# A nanobody against a bacterial DUF3806 protein

The target was a bacterial DUF3806 domain-containing protein: MKTHVEFRSDKFPPYEGEEEEINPDLLGKRLAEYLEQKLNAEGIETGEMNPEDWGWVLPIKNDSFSLWIGCGHYQEYSDGYLCFVIPSKPVIRRFFKKIDTTQKVSRITDALDNIFTSDPDIRNVRWWDESEVNL

The starting nanobody, numbered sequentially along its chain, was: QVQLVESGGGLVQAGGTLKLSCAASGSNFRIFYMAWYRQAPGKQRELVASILYIGMTYYADSVKGRFTISKDNAENTLYLRMNSLKPEDTAVYYCKAEALDDGGIRDYWGQGTQVTVSS

In silico complex, binder last:
Amino acid sequence: MKTHVEFRSDKFPPYEGEEEEINPDLLGKRLAEYLEQKLNAEGIETGEMNPEDWGWVLPIKNDSFSLWIGCGHYQEYSDGYLCFVIPSKPVIRRFFKKIDTTQKVSRITDALDNIFTSDPDIRNVRWWDESEVNL
Amino acid sequence: QVQLVESGGGLVQAGGTLKLSCAASGSNFRIFYMAWYRQAPGKQRELVASILYIGMTYYADSVKGRFTISKDNAENTLYLRMNSLKPEDTAVYYCKAEALDDGGIRDYWGQGTQVTVSS
């Protein structure tokens, strides 16, 4: 299941000022805010954004399992970004039950693809499966 | 539930090299992010280097080019190779892991390992 997408864009620079020097959660903040706006505008309800050491978590409202988007910035490239959808696997286990994630995850990945491919300031959109990283 | 155990710290002269290890153990977990933090006496704990499960790395400016983070997925072990060590690198180094549990994220910390760099 292709749940990882990388792209290039100049529209998501880190926030400037003292906050950038104190808190590494500035990585991908503008991107997460952008996705929050776009997804809610398409009727996909998000939760409150949460900072992490590697970027930002944008939760997606879902009653059956935890569903969220990770937003990160490649340190090696000023314009290089990554988004990934969790769960990244088509089946997960919760309390000895197998839960199919594919329908809900694909709705999110389809929405992300539409957002990114519709924005002329976003370039080189590339989707991949997390298993491809360990090759 | 994850347990993290750091090792490889010690006393080294300036310009020297150390390799830190962080072994992760436990059951029913998937680690997707690991990091090294450090804390010098009287200072705040700071992020040194990190690696996302997809291989995306981060280095603090103060260590970039001198430190290398890596992970052995088969052994569930995080490494930090520290080259060209300076007295200002003296700190307790902590391993952090973020693991997926029931679709959520949980943080785990090790006990730390002391690194002392003498001039």
């Amino acid at each position: 299941m292709k749940t990882h997408v990388e792209f290039r864009s100049d529209k998501f620079p880190p926030y400037e000022g003292e906050e950038e020097e104190i808190n590494p959660d500035l990585l991908g903040k503008r991107l997460a805010e952008y996705l929050e706006q776009k997804l809610n505008a398409e009727g996909i309800e998000t939760g409150e954004m949460n900072p992490e050491d590697w970027g930002w978590v944008l939760p997606i409202k879902n009653d059956s399992f935890s569903l969220w988007i990770g937003c990160g910035h490649y340190q090696e490239y000023s314009d290089g970004y990554l988004c990934f959808v969790i769960p990244s696997k088509p089946v997960i286990r919760r309390f000895f039950k197998k839960i199919d994630t594919t329908q809900k995850v694909s709705r999110i990945t389809d929405a992300l693809d539409n957002i990114f491919t519709s924005d002329p300031d976003i370039r080189n959109v590339r989707w991949w499966d997390e298993s491809e990283v360990n090759l | 539930q994850v347990q993290l155990v750091e090792s490889g710290g010690g006393l080294v002269q300036a310009g020297g090299t150390l390799k830190l290890s962080c072994a992760a153990s436990g059951s029913n977990f998937r680690i997707f992010y690991m990091a090294w933090y450090r804390q010098a006496p009287g200072k705040q704990r700071e992020l040194v280097a990190s690696i996302l499960y997809i291989g995306m790395t981060y280095y603090a400016d103060s260590v970039k080019g001198r430190f290398t983070i890596s992970k052995d997925n088969a052994e569930n072990t995080l490494y930090l190779r520290m080259n060209s060590l300076k007295p200002e690198d003296t700190a307790v180094y902590y391993c952090k892991a973020e693991a997926l549990d029931d679709g959520g994220i949980r943080d785990y910390w090790g006990q730390g390992t002391q690194v002392t760099v003498s001039s």

All structures and binding changes described here were predicted by computation, and none was observed in an experiment.

## The CDR loops and the target's polar surface

The first variant, Y58L + D102R, was predicted to destabilize the complex severely. In the baseline (the best design so far, here the starting sequence), Tyr58 in the binder's CDR2 rested against target Gln75, while Asp102 in CDR3 only grazed target Ser66, Arg93, Arg94 and Phe95. The variant could not be placed reliably on the target. Losing a flat aromatic surface or bringing a positive charge toward two arginines could each have hurt, so the edits were set aside together.

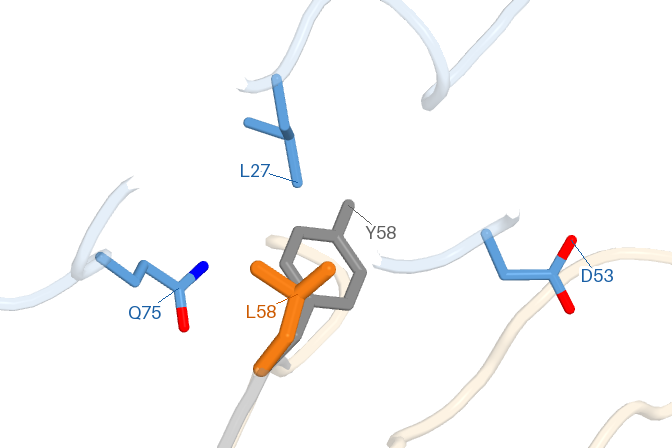
Y58L, laid onto the baseline's pose near target Leu27, Asp53 and Gln75, with the old side chain gray, the new one orange and target residues blue. Here and below, any dashes link polar atoms that lie close in one sampled model; the text follows the consensus of the predictions, so the two can differ.

With E98D, predicted affinity fell. The binder's Glu98, in CDR3, sat close to the like charges of target Glu52 and Asp53, but it also hydrogen-bonded to target Trp54. Aspartate, one methylene shorter, kept the acidic neighbors and lost the hydrogen bond. That suggested the longer side chain was offsetting an awkward location by reaching the tryptophan.

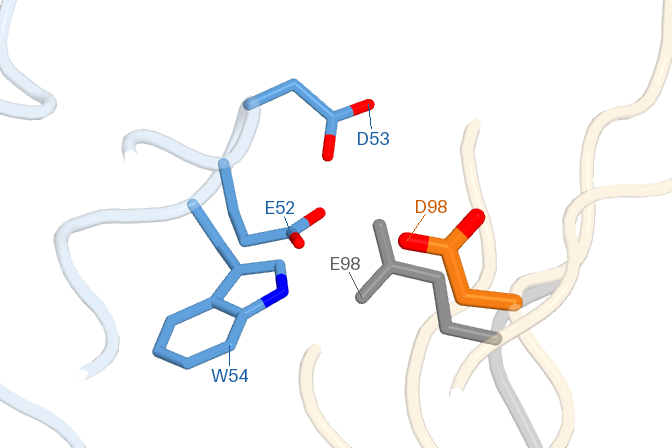
E98D beside target Glu52, Asp53 and Trp54.

R30I also lowered predicted affinity. In CDR1, the binder's Arg30 had formed a salt bridge with target Glu130 and a hydrogen bond with target Ser88. Isoleucine can do neither and found no lasting partner, and binder Ile54 lost touch with target Trp128 as well. The position appeared to benefit from a long, polar side chain, and arginine stayed.

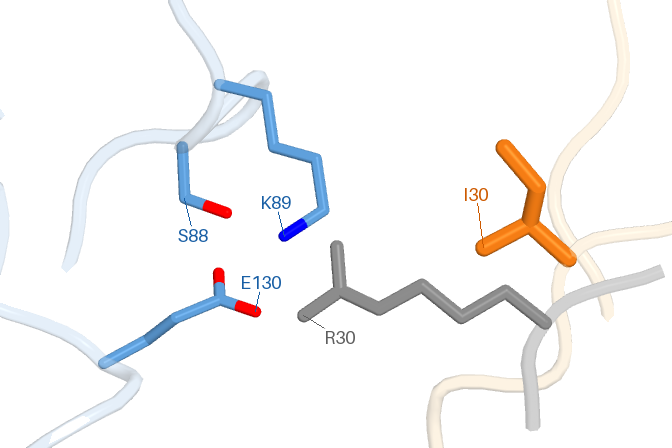
R30I with target Ser88, Lys89 and Glu130.

## Around the target's Trp54 and Trp68

F32W + I105L brought a steep fall in predicted affinity. The binder's Phe32, in CDR1, had nestled against target Trp54 and Trp68, and Ile105 in CDR3 also leaned on that Trp68. After the edits, no dependable binding arrangement emerged. Both substitutions preserved hydrophobic character, so shape may have mattered, though either the larger ring or the shifted branch could have been responsible.

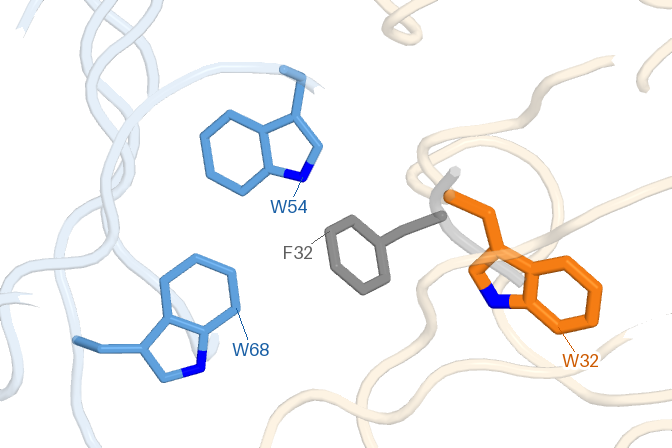
F32W next to target Trp54 and Trp68.

Y33H + Y59H was predicted to destabilize the complex greatly, too. The binder's Tyr33, in CDR1, had lain across target Asp53 and Trp54, and Tyr59 in CDR2 had used its backbone to hydrogen-bond with target Gln75. The variant's position on the target was uncertain. Histidine offers a smaller, more polar ring, which might have covered the tryptophan less well. A backbone bond needs no particular side chain, so any harm at position 59 was probably indirect.

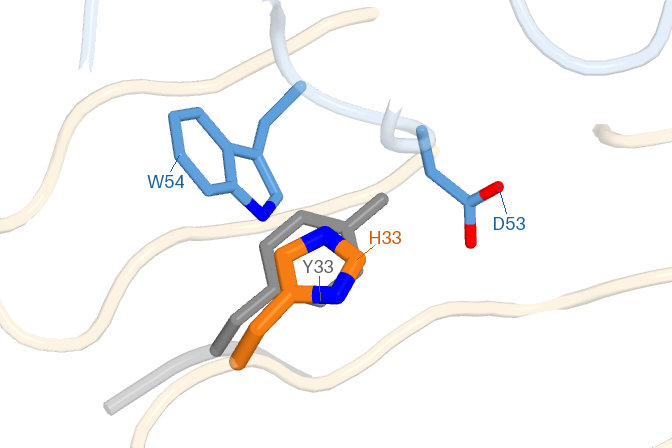
Y33H beside target Asp53 and Trp54.

## CDR3 and contacts at the rim

G103D left predicted affinity essentially unchanged. The binder's Gly103 had no persistent target contact, whereas the new aspartate formed a salt bridge with target Arg94. Elsewhere, the hydrogen bond from binder Arg30 to target Ser88 disappeared. Exposed charge pairs often gain little because both partners were already well hydrated, which may have applied here. The baseline kept its glycine.

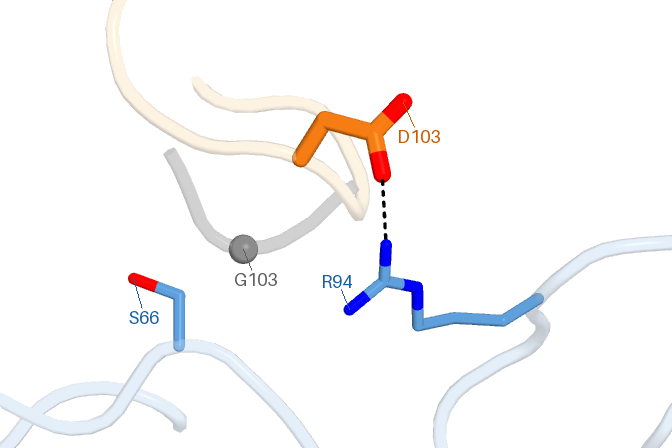
G103D near target Ser66 and Arg94.

I31A + L100T was predicted to stabilize the complex, and it became the new baseline. In CDR1, the binder's Ile31 had lacked a regular partner, and alanine just brushed target Asn134. In CDR3, Thr100 kept the contact that Leu100 had made with target Ile86.

More changed in the binder's CDR2. Ile51 picked up target Leu135 and Tyr53 gained target Phe84 and Val133, while Ile54 gave up target Leu82 and Trp128. Binder Arg30 also lost its bond to target Ser88. The smaller side chains may have let the loops settle differently, but neither edit was tried alone, so the credit belonged to the pair.

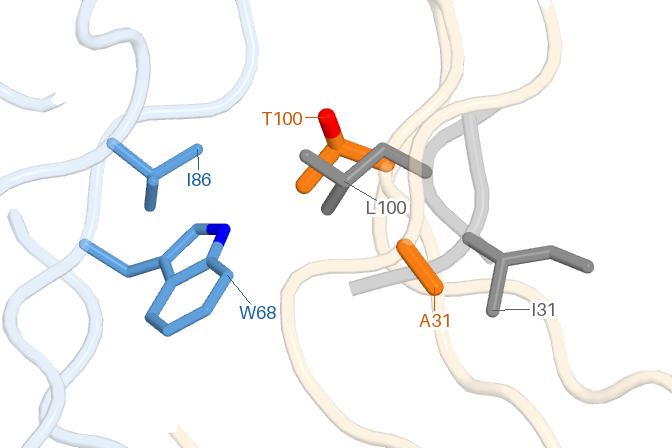
L100T and I31A, with target Trp68 and Ile86.

Predicted affinity dropped sharply with Y59R + D102S. In the new baseline, the binder's Tyr59 still made its backbone hydrogen bond to target Gln75, and Asp102 lay against target Arg94. The variant had no trustworthy placement. Serine removed a negative charge near an arginine, while the other edit replaced a ring that may have supported the nanobody's own structure. Their effects could not be separated.

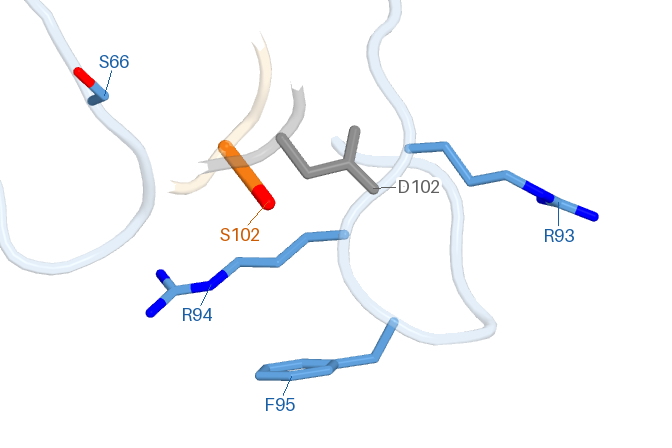
D102S near target Ser66, Arg93, Arg94 and Phe95.

## CDR2 and the target's sheet

Y33H + L52Y was predicted to destabilize the complex badly. Both original binder residues touched target Trp54, with Tyr33 also meeting target Asp53 and Leu52, in CDR2, reaching target Phe84. The prediction did not settle on a clear binding mode. Shrinking one side chain and enlarging another around the same tryptophan may have spoiled the fit. Histidine at position 33 had now appeared in two heavily penalized variants, though never alone.

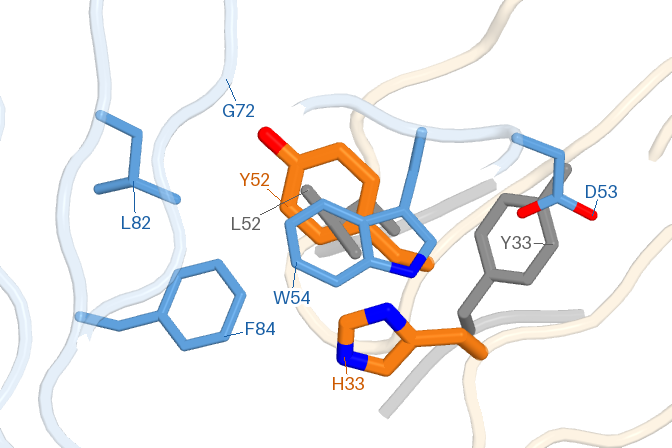
L52Y and Y33H among target Asp53, Trp54, Gly72, Leu82 and Phe84.

For I54F, predicted affinity fell. The binder's Ile54, in CDR2, had touched target Val133 and Leu135 and shared a backbone-to-backbone hydrogen bond with that valine. Phenylalanine kept the bond and the valine contact, and added target Glu6, Leu82 and Trp128. However, it let go of target Leu135, and binder Leu52 separated from target Phe84. The ring apparently found new neighbors at the expense of a better existing fit.

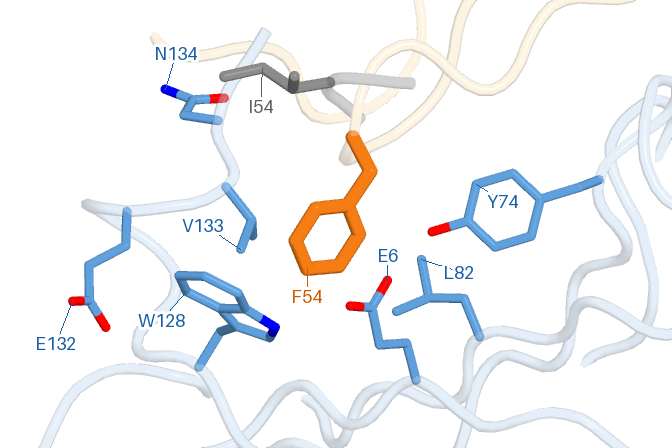
I54F with target Glu6, Leu82, Trp128 and Val133 among its surroundings.

## Charge and shape at the periphery

R106E caused a large fall in predicted affinity. Neither arginine nor glutamate at this CDR3 position of the binder contacted the target consistently. Even so, binder Ile51 lost target Leu135, binder Leu52 and Tyr53 both lost target Phe84, and binder Ile54 regained target Leu82. Local contacts did not explain the result. The charge reversal may have altered the loop's shape or made the binder less welcome near the target's acidic residues.

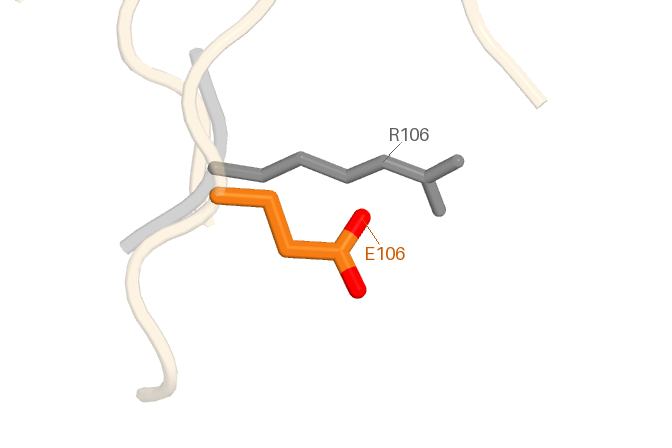
R106E, with no target residue close enough to be drawn.

Y58D + D102N was predicted to be strongly destabilizing. The binder's Tyr58 had covered target Pro24 and Gln75, and Asp102 had rested against target Arg94. No convincing arrangement of the variant complex was found. Aspartate is a poor substitute for a ring lying against proline, and asparagine kept the shape of position 102 while removing its charge. As with Y58L + D102R, both positions changed together, leaving the cause open.

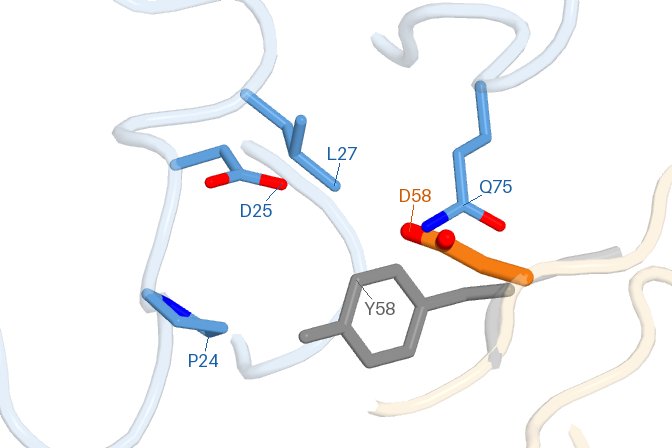
Y58D, laid onto the baseline's pose near target Pro24, Asp25, Leu27 and Gln75.

## The center of the interface

L52Y + Y53L lowered predicted affinity. The binder's new Tyr52 kept leucine's contacts with target Trp54 and Phe84, reached target Gly72 and hydrogen-bonded to the backbone of target Leu82. Binder Leu53 still touched target His4, Phe84 and Val133 and added target Leu82 and Asn134, but it could not reproduce tyrosine's hydrogen bond to the histidine. Further bonds appeared between binder Thr57 and target Glu76, and between the backbones of binder Ala31 and target Leu135.

The added contacts brought no net benefit, perhaps because the His4 bond was worth more. This variant also showed that tyrosine at binder position 52 could be accommodated in a defined complex, at least alongside Leu53.

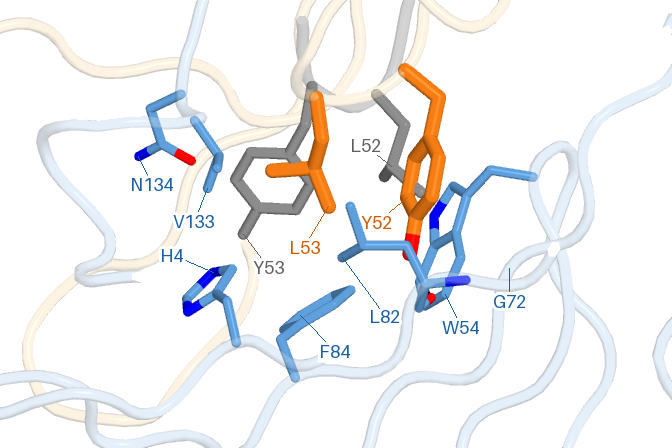
Y53L and L52Y with target His4, Trp54, Gly72, Leu82, Phe84, Val133 and Asn134.

Y33L + Y53F sent predicted affinity down steeply. The edits took away the binder's aromatic cover over target Asp53 and Trp54, along with the Tyr53 hydroxyl that could bond to target His4. The resulting complex was too uncertain to read new contacts from. The loss was consistent with earlier variants at both positions, although it isolated neither tyrosine.

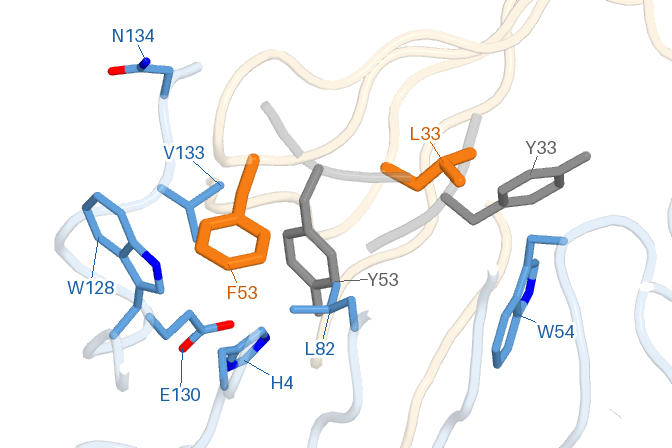
Y53F and Y33L, with target His4, Trp54, Glu130 and Val133 among the residues drawn.

On its own, M56V was predicted to destabilize the complex severely. The binder's Met56, in CDR2, had stretched across target Gly72, His73, Tyr74 and Leu82, and the valine variant could not be positioned with any assurance. Methionine is long and flexible, whereas valine is short and branches next to the backbone. It probably could not fill the same space.

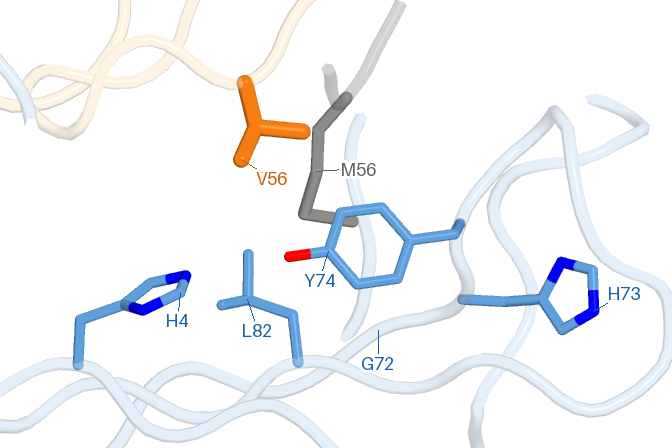
M56V beside target His4, Gly72, His73, Tyr74 and Leu82.

Predicted affinity also fell heavily with E98Y. Replacing the binder's Glu98 removed a negative charge near target Glu52 and Asp53, but it also removed the carboxylate that bonded to target Trp54, and no well-defined complex remained. Together with E98D, this suggested that glutamate's reach and hydrogen bond outweighed the repulsion. Tyrosine's bulk may have added to the damage.

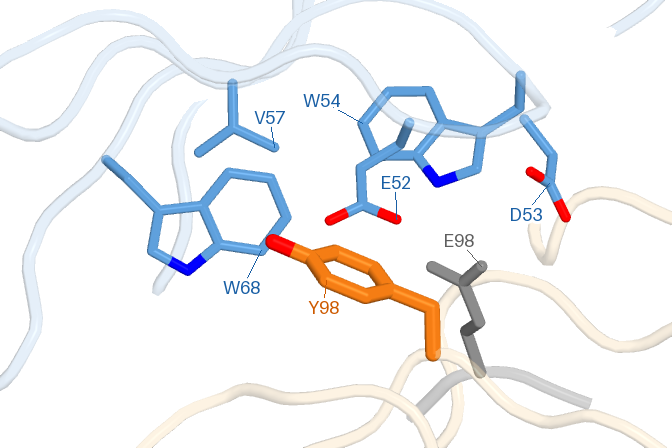
E98Y among target Glu52, Asp53, Trp54, Val57 and Trp68.

## The outer edges of CDR2 and CDR3

With G55R, predicted affinity rose. The binder's Gly55, in CDR2, had only skimmed target Tyr74. Arginine formed a salt bridge with target Glu6 and lay along target Tyr74, Trp128 and Val133. Both parts of the side chain seemed useful, the long stem covering nonpolar surface and the charged tip meeting an acid. It did so without replacing an existing side-chain contact, and it was carried into the baseline.

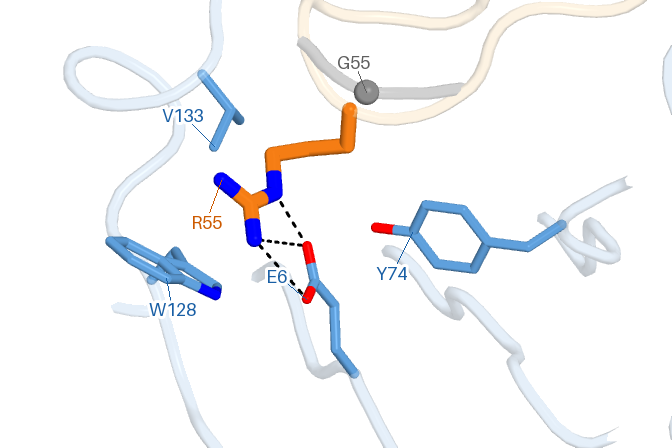
G55R with target Glu6, Tyr74, Trp128 and Val133.

D102T made no appreciable difference to predicted affinity. The binder's Asp102 had only glancing contact with target Ser66, Arg93 and Arg94, and threonine retained the first two. Binder Lys64 gained a contact with target Gln75, while the backbone of binder Gly103 lost its hydrogen bonds to target Ser66 and Trp68. The edit was not kept. It suggested that the charge at position 102 was dispensable, hinting that the earlier paired losses owed more to binder positions 58 and 59.

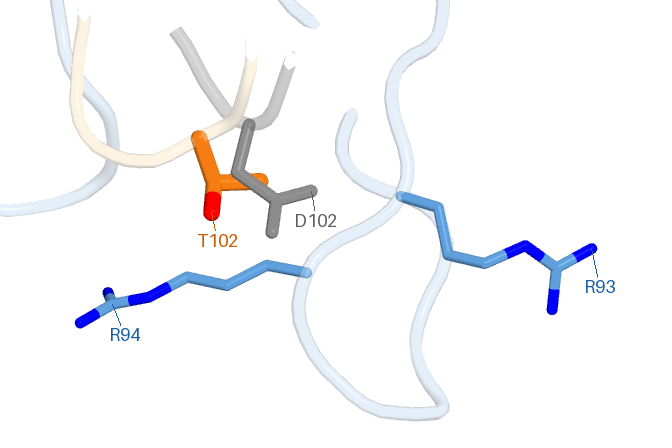
D102T near target Arg93 and Arg94.

## What this target wants from a binder

The best design overall carried I31A + G55R + L100T. Its predicted affinity was far higher than the starting nanobody's, and its interface was modelled with confidence.

Its sequence was: QVQLVESGGGLVQAGGTLKLSCAASGSNFRAFYMAWYRQAPGKQRELVASILYIRMTYYADSVKGRFTISKDNAENTLYLRMNSLKPEDTAVYYCKAEATDDGGIRDYWGQGTQVTVSS

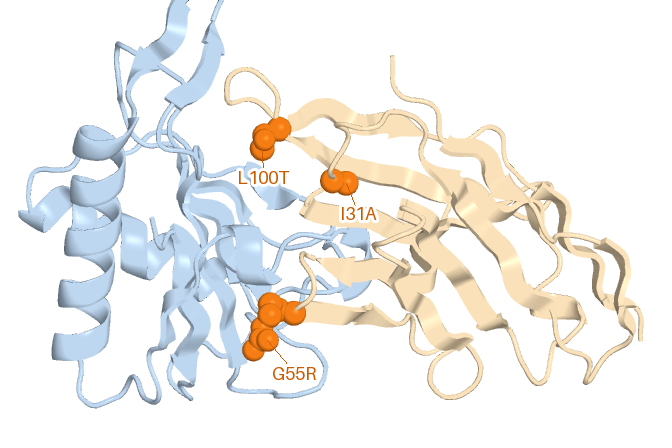
The whole final complex, with the target pale blue, the binder pale orange and the side chains that differ from the start as orange spheres.

The predictions favored a closely fitted hydrophobic center, with binder Phe32, Tyr33 and Leu52 around target Trp54, binder Ile105 against target Trp68, and binder Tyr53 meeting target Phe84 while hydrogen-bonding to target His4 and Glu130. Binder Tyr58 and Tyr59 held the edge at target Gln75. Support for these residues came only from paired edits. Binder Tyr37 and Lys96, never varied, supplied polar partners for target Asp53.

Single edits gave clearer guidance. On the binder, the predictions favored long, flexible methionine at 56, isoleucine over an aromatic ring at 54, and glutamate at 98 to reach target Trp54. They favored arginine at 55 to pair with target Glu6, at 30, where it ended up bonding to the backbone of target Leu135, and at 106, despite no direct contact. The smaller Ala31 and Thr100 were favored as a pair, while positions 102 and 103 each tolerated a change without gain.

The changes to avoid, by these predictions, were resizing side chains in the fitted center, giving up hydrogen bonds to target Trp54 or His4, and reversing the charge at binder position 106. Extra contacts alone were a poor guide. The one clearly isolated gain came from putting a chemically matched side chain where there had been none.